Mutating an antibody Fv against the protein Q9VR94

The target, UniProt Q9VR94: GVTEEQMWSAGKLMRDVCLPKYPKVSVEVADNIRNGDIPNSKDTNCYINCILEMMQAIKKGKFQLESTLKQMDIMLPDSYKDEYRKGINLCKDSTVGLKNAPNCDPAHALLSCLKNNIKVFVFP

The starting heavy and light chains, each numbered sequentially: VH: QVQLQESGPGLVKPSETLSLTCTVSGGSISSYYVHWVRQAPGKGLEWLGVIYYSGSTKYNTPFTSRLTISVDTSKNQFSLKLSSVTAADTAVYYCARELYYSFDYWGQGTLVTVSS VL: EIVLTQSPDFQSVTPKEKVTITCRASQSIGSYIHWYQQKPDQSPKLLIKYASRSFSGIPSRFSGSGSGTDFTLTINSLEAEDAATYYCQQSYSRPYTFGQGTKLEIK

Predicted starting complex, target first:
């Protein structure tokens, strides 16, 4: 199965695509997101949205439950899968009724829900 | 296979600057956080700070005025400088790699003694 | 800063017995706790990550449990080679912190 090293490498590629698009998001802010500090600001939310779109977890501000579950089965080590599957399902409605433009609010809501419902939260 | 090794002078005089290097071999440092941790003789582990290969750092609060951690990506090396040392800074100094929140590789440690 | 308090500080133990070491965090940290073993004159060695997941190559007698603020490392049939100092470490937020350590000695 996928190793933590492989998961890290895939995440770094997504970060390398998304972070330059949001120059107001410093490397320190991005590093704090992966440690679970998820600020609610337009630039940070839209950076998170970029990452989540690359993971096929969000599309036009709407959480993609089935796509996320398929990507999780492919991209996560086996030891992560059960808790991620549970947390992902608990967050199925986290983006309902939220507007994506201009503040990327659904991305913030989804990621915050996942952090609160997954014991070992990882983010690129 | 990835290995980390600390190096530097084992003896430093009080008020001077302690300077150490952590050399990474057998792999790339571009994907990982590297931490510095020290252990005074007979005491527990004390986290000093962290650096990402981009140069982003975070230092433990007591050390913010004295500690500098840096990276030289061309040499696959990280460096630690601790200024104005006293006998309380005598310790074994470790560098350690973080992959997803835990320290899975540690250097062997190097003892630095602060003495006149 | 998140303070980790281990208990006990020291324990003299008999081989084949079950040993329990606790780590209490000063605030909820989810499962972001990791356990290390350190033998004299050696570097720390990762045992358990994320409260309960064994690192590669670690003997099955080592296990971890807990979430939130209260965490436990268990050695289920102690062997003589397990005499060491054990540390918990949180990665919930920076600065990362360690517990003060628990030293195990063989009777």
């Amino acid at each position: 199965g996928v190793t933590e090293e492989q998961m890290w490498s895939a995440g770094k590629l997504m970060r390398d695509v998304c972070l330059p698009k949001y120059p107001k998001v410093s490397v320190e802010v991005a590093d704090n997101i992966r440690n679970g500090d998820i600020p609610n600001s337009k630039d940070t939310n839209c950076y998170i949205n970029c990452i989540l779109e690359m993971m096929q977890a969000i599309k036009k501000g709407k959480f993609q439950l089935e796509s996320t579950l398929k990507q999780m089965d492919i991209m996560l080590p086996d030891s992560y899968k059960d808790e991620y599957r549970k947390g992902i399902n608990l967050c199925k409605d986290s983006t309902v009724g939220l507007k994506n433009a201009p503040n990327c609010d659904p991305a913030h809501a989804l990621l915050s829900c996942l952090k609160n419902n997954i014991k070992v939260f990882v983010f690129p | 296979q990835v290995q980390l090794q600390e190096s530097g002078p084992g003896l430093v005089k009080p008020s001077e600057t302690l300077s150490l290097t952590c050399t990474v071999s057998g792999g790339s440092i571009s994907s990982y956080y590297v931490h510095w941790v020290r252990q005074a003789p007979g005491k527990g582990l004390e986290w000093l700070g962290v650096i990402y290969y981009s140069g982003s750092t975070k230092y433990n609060t007591p050390f913010t005025s004295r500690l500098t951690i840096s990276v030289d990506t061309s040499k696959n090396q990280f460096s630690l400088k601790l200024s104005s040392v006293t006998a309380a800074d005598t310790a074994v100094y470790y560098c350690a790699r973080e992959l997803y929140y835990s320290f899975d590789y540690w250097g062997q440690g190097t003892l630095v003694t602060v003495s006149s | 800063e998140i303070v980790l308090t281990q208990s006990p500080d020291f324990q003299s133990v008999t081989p084949k017995e079950k040993v329990t070491i606790t780590c209490r965090a000063s605030q909820s940290i989810g499962s972001y706790i990791h356990w290390y073993q350190q033998k004299p004159d050696q570097s720390p060695k990762l045992l358990i990550k994320y409260a309960s997941r064994s690192f590669s190559g670690i003997p099955s007698r080592f296990s971890g449990s807990g979430s939130g603020t209260d965490f436990t490392l268990t050695i289920n049939s102690l062997e003589a080679e397990d005499a060491a100092t054990y540390y918990c470490q949180q990665s919930y937020s920076r600065p990362y912190t360690f517990g003060q350590g628990t030293k195990l000695e063989i009777k």

All structures and binding effects here are computed rather than measured, and they may be mistaken.

1. What do heavy Y32H and Y52Q do to the starting design? Together they are expected to hurt, so the start remains the baseline. Heavy Y32 hydrogen-bonds to target E5 and rests against target E5 and W8, while heavy Y52 touches target V27. The mutant cannot be placed reliably on the target. Lost aromatic packing is a plausible cause, though neither mutation is tested alone.

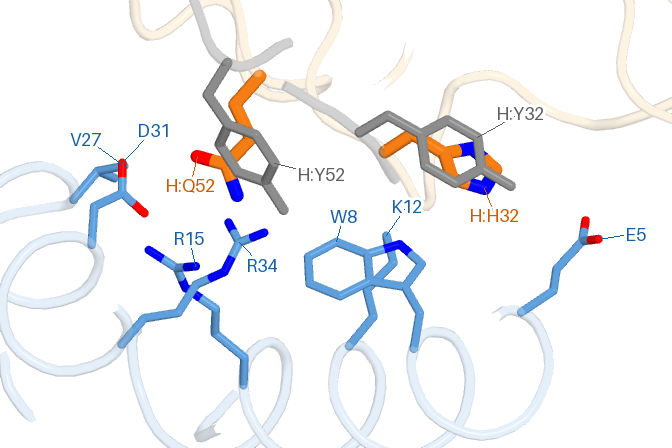
Heavy Y32H and Y52Q near target E5, W8 and V27, with old side chains gray, new ones orange and target residues blue. Only one of the repeated predictions is pictured each time, with dashes for its possible hydrogen bonds; only those that persist from model to model count as bonds in the text.

2. How does the design fare with heavy G27F, S31D, K58R and Y100W plus light R53K? The set is predicted to be advantageous and becomes the baseline. Heavy D31 gains a salt bridge to target K12, as does heavy R58 to target E28. Heavy W100 keeps the tyrosine's packing against target M7, W8 and V122 and also reaches target E4 and R34. Light K53 gives up a salt bridge to target E83 and meets target Y80, while heavy F27 makes no lasting contact. The new charge pairs may contribute, but no single mutation can be credited.

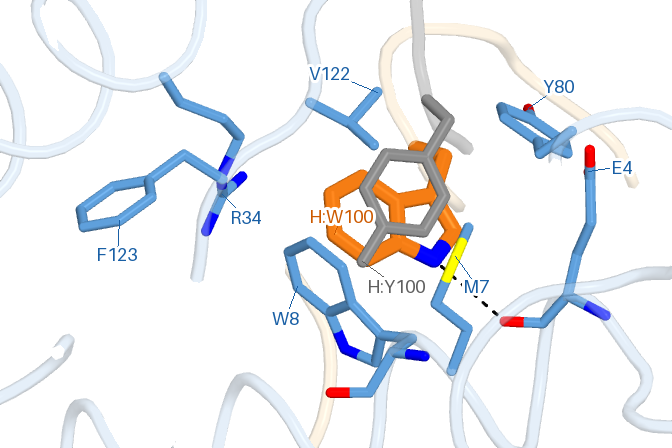
Heavy Y100W among target E4, M7, W8, R34 and V122.

3. What follows from heavy W100L? It is predicted to be tolerated, with no clear change, and the baseline keeps tryptophan. Leucine still touches target E4 and V122 but loses target M7, W8 and R34, along with the hydrogen bond to the target E4 backbone. Nearby contacts rearrange and may compensate, so the large ring does not appear essential.

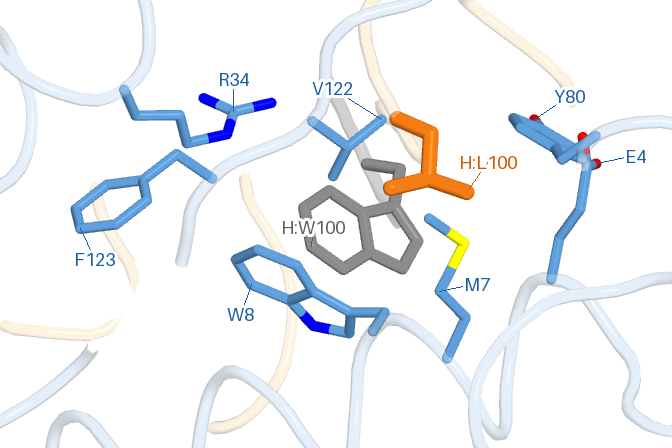
Heavy W100L with target E4, M7, W8, R34 and V122.

4. Do heavy S30Y and R58K alter the prospects of binding? By the model, this variant is far less likely to bind, and it is dropped. In the baseline, heavy S30 only grazes target K12 and heavy R58 pairs with target E28; the mutant has no dependable placement. The starting design docks with lysine at heavy 58, which casts suspicion on the bulky tyrosine without proving it responsible.

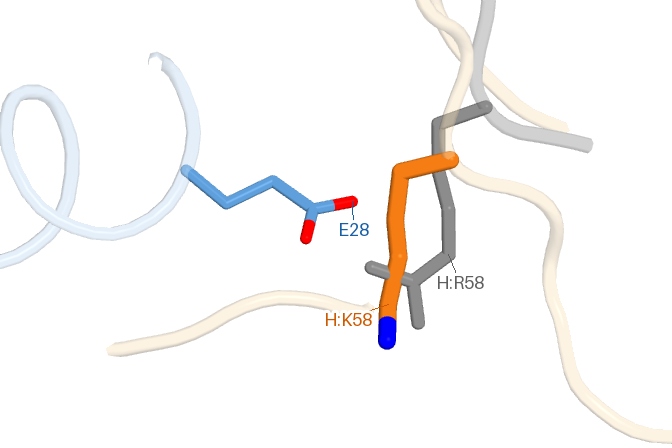
Heavy R58K beside target E28.

5. What is the effect of light Y92S with light S93Y? The pair is expected to help slightly and is carried forward. Light Y92 makes a backbone hydrogen bond to target N35, whereas serine only brushes that residue. Light 93 has no stable contact before or after. These contacts do not explain the gain.

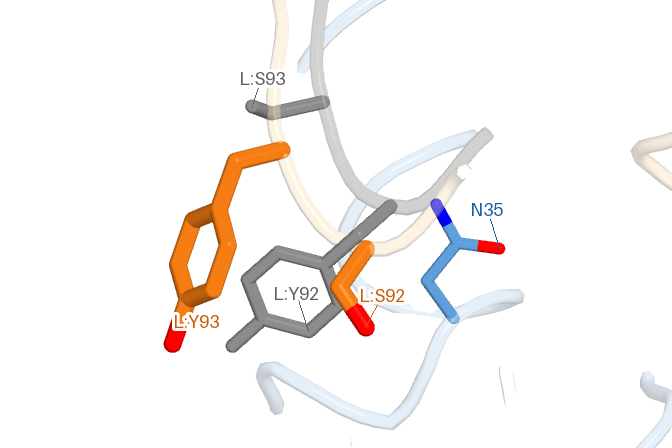
Light Y92S and S93Y near target N35.

6. Where do heavy Y33W and light Y93S leave the design? They are predicted to be damaging, and the baseline stands. Heavy Y33 hydrogen-bonds to target R15 and D31; tryptophan stays against target W8 and reaches target N35 but makes neither bond. Heavy Y52 also loses target V27 and E28. Since light 93 remains out of contact, the likelier cause is the loss of a hydroxyl suited to this charged patch.

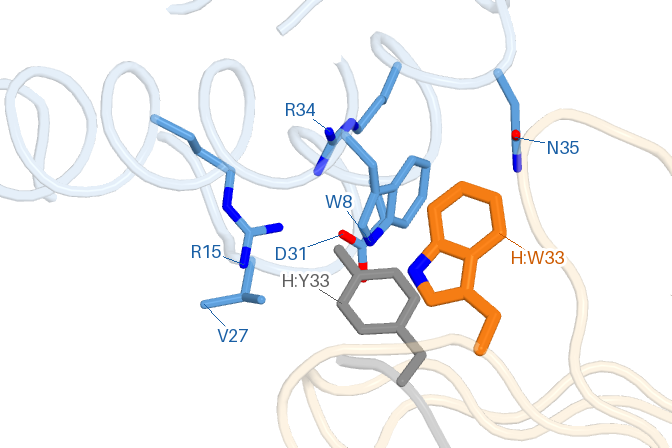
Heavy Y33W amid target W8, R15, D31 and N35.

7. How do heavy S30T, heavy D31E and light Y93S compare with the baseline? The variant is about as likely to bind, by the model, and is not adopted. Threonine skims target K12 just as serine does. Heavy E31 retains the backbone hydrogen bond to target W8 but loses the salt bridge to target K12, suggesting that this bridge is dispensable or offset by shifts elsewhere.

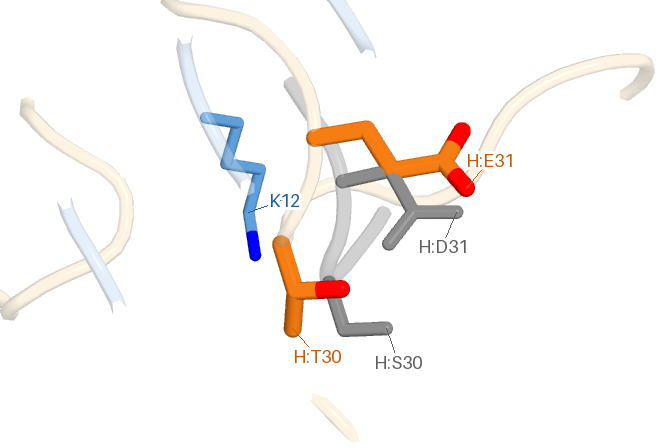
Heavy D31E and S30T next to target K12.

8. What happens when heavy S30Y accompanies heavy L99Y? The combination is expected to hurt badly, and neither mutation is kept. Heavy L99 nestles against target E4, E5 and W8, and heavy S30 lies at the fringe by target K12. With both tyrosines, no convincing complex emerges. Crowding is a reasonable guess, but heavy S30Y also appears in step 4, so heavy L99Y cannot take the blame alone.

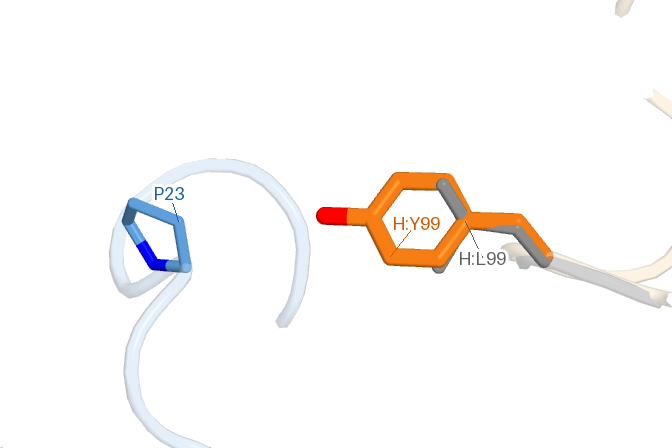
Heavy L99Y with target P23, the old binder overlaid on the new pose.

9. And heavy Y52W together with light Y93S? A slight advantage is predicted, making this the baseline. Tryptophan keeps the contact with target V27 but gives up the tyrosine's packing and hydrogen bond with target E28, while light 93 still contacts nothing steadily. Elsewhere, heavy E98 gains a salt bridge to target R34 and heavy Y101 meets target V122, so the benefit may be indirect. Positively charged light R94 also ends up near target R34.

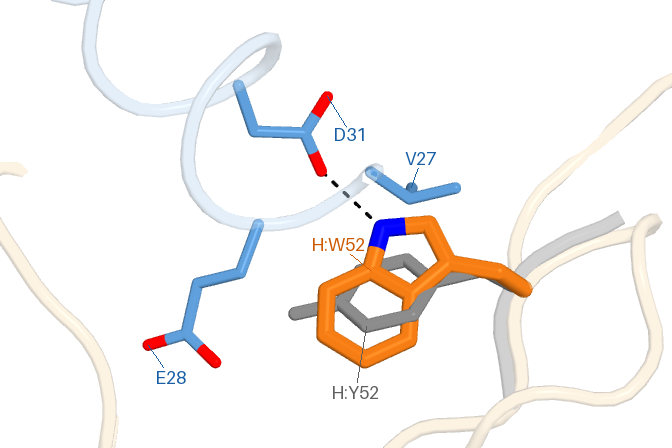
Heavy Y52W alongside target V27, E28 and D31.

10. What comes of heavy W52Y and Y53W? The model makes this design less likely to bind, so it is set aside. Heavy Y52 touches target V27 and D31, and heavy W53 extends from target K12 to target W8 and R15. However, the salt bridges from heavy D31 to target K12 and heavy E98 to target R34 disappear. The added packing may not repay those losses.

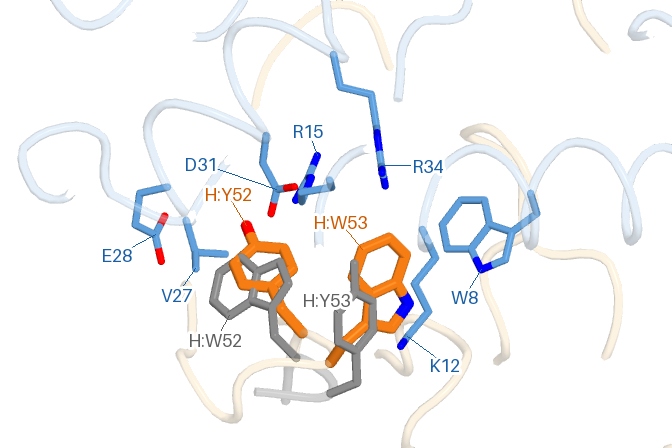
Heavy Y53W and W52Y facing target W8, K12, R15, V27 and D31.

11. How does heavy W52Y do in the company of light S93R and R94W? These mutations are expected to help, and all enter the baseline. Light R94 pairs with target D31 but sits near the like charge of target R34; tryptophan instead lies against target N35. Heavy 52 shifts from target V27 to target W8, light R93 finds no steady partner, and light Y96 gains a hydrogen bond to target R34. Relief of repulsion could contribute, although this step does not isolate it.

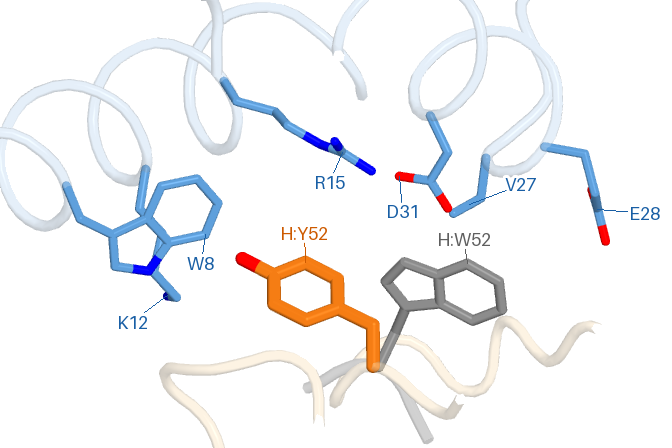
Heavy W52Y with target W8, V27, E28 and D31.

12. What does heavy L99E do on its own? It is predicted to be severely damaging, and leucine stays. The leucine lies against target E4, E5 and W8, while the glutamate variant has no trustworthy bound arrangement. A negative charge beside these acidic residues probably brings repulsion, as well as removing nonpolar surface from the target tryptophan.

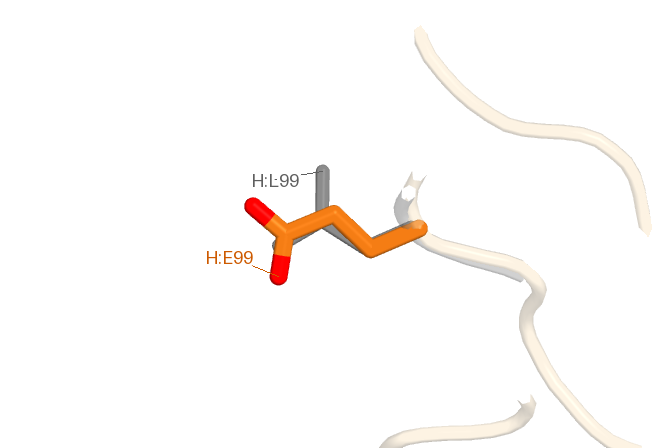
Heavy L99E, with the old binder overlaid on the new pose and no target residue near enough to draw.

13. Does heavy E98Y make a difference? It is expected to hurt, leaving the baseline unchanged. Tyrosine trades the salt bridge to target R34 for packing against target W8. Heavy Y33 also loses its hydrogen bonds to target R15 and D31, and heavy D31 loses its bridge to target K12. The glutamate seems to support a polar network that extra packing cannot replace.

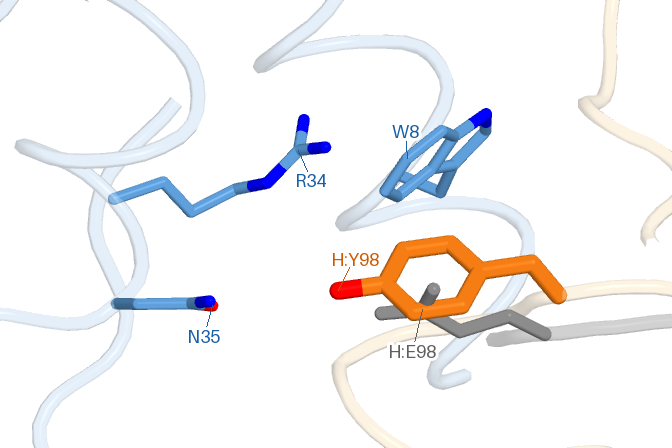
Heavy E98Y near target W8, R34 and N35.

14. What is the result of heavy S54R and light R93S? By the model, the design is more likely to bind, and both are retained. Heavy S54 has only a glancing contact with target V27, and the arginine has no lasting one. Light 93 stays uninvolved, while packing against target K12 passes from heavy Y53 to heavy D31. The contacts offer no clear reason for the improvement.

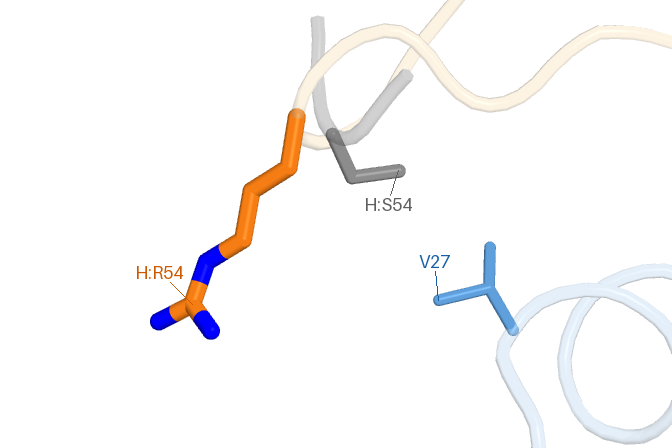
Heavy S54R shown with target V27.

15. How do heavy V50Y, light Y32N and light F55Q affect the design? They are predicted to be slightly advantageous and are kept. Heavy Y50 hydrogen-bonds to target D31, which valine does not steadily reach, and heavy S56 gains a bond to the same residue. Light N32 loses the tyrosine's bond to the target F121 backbone, and light 55 has no stable contact either way. The new bonds may narrowly outweigh that loss.

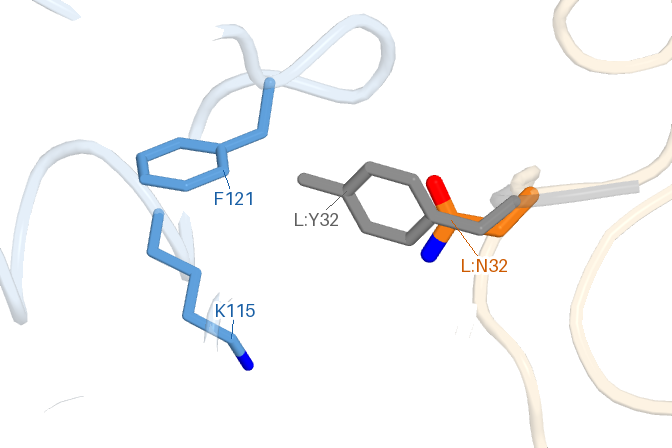
Light Y32N with target K115 and F121.

The design from step 15 is the best overall and, by the model, is far more likely to bind than the start. It carries heavy G27F, S31D, V50Y, S54R, K58R and Y100W, with light Y32N, R53K, F55Q, Y92S and R94W.

Its sequence: VH: QVQLQESGPGLVKPSETLSLTCTVSGFSISDYYVHWVRQAPGKGLEWLGYIYYRGSTRYNTPFTSRLTISVDTSKNQFSLKLSSVTAADTAVYYCARELWYSFDYWGQGTLVTVSS VL: EIVLTQSPDFQSVTPKEKVTITCRASQSIGSNIHWYQQKPDQSPKLLIKYASKSQSGIPSRFSGSGSGTDFTLTINSLEAEDAATYYCQQSSSWPYTFGQGTKLEIK

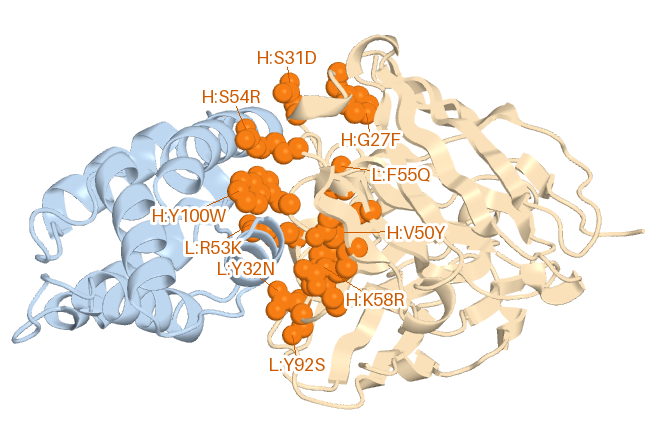
The whole final complex, with the target pale blue, the binder pale orange and side chains that differ from the start as orange spheres.

The predictions favor a binder that surrounds target W8 with nonpolar and aromatic side chains: leucine at heavy 99, tyrosines at heavy 32 and 33, and an aromatic ring at heavy 52. Heavy 100 packs against target E4 and V122, where tryptophan and leucine do about equally well.

Around this core, they favor matched charges and hydrogen bonds. Heavy E98 opposite target R34 has the most direct support, followed by heavy Y33 bonding to target R15 and D31. Heavy D31 near target K12, heavy R58 near target E28, heavy Y50 near target D31 and uncharged light W94 near target N35 all arrive in favorable groups, so their separate worth is uncertain. Heavy R97 and light K49 pair with target E5 and E4, and heavy Y101 bonds to the target backbone, but none of these is varied.

The predictions argue against glutamate at heavy 99 and tyrosine at heavy 98. With less certainty, because other mutations accompany them, they also discourage tyrosine at heavy 30 or 99 and tryptophan at heavy 33 or 53, where added bulk may disrupt the existing fit.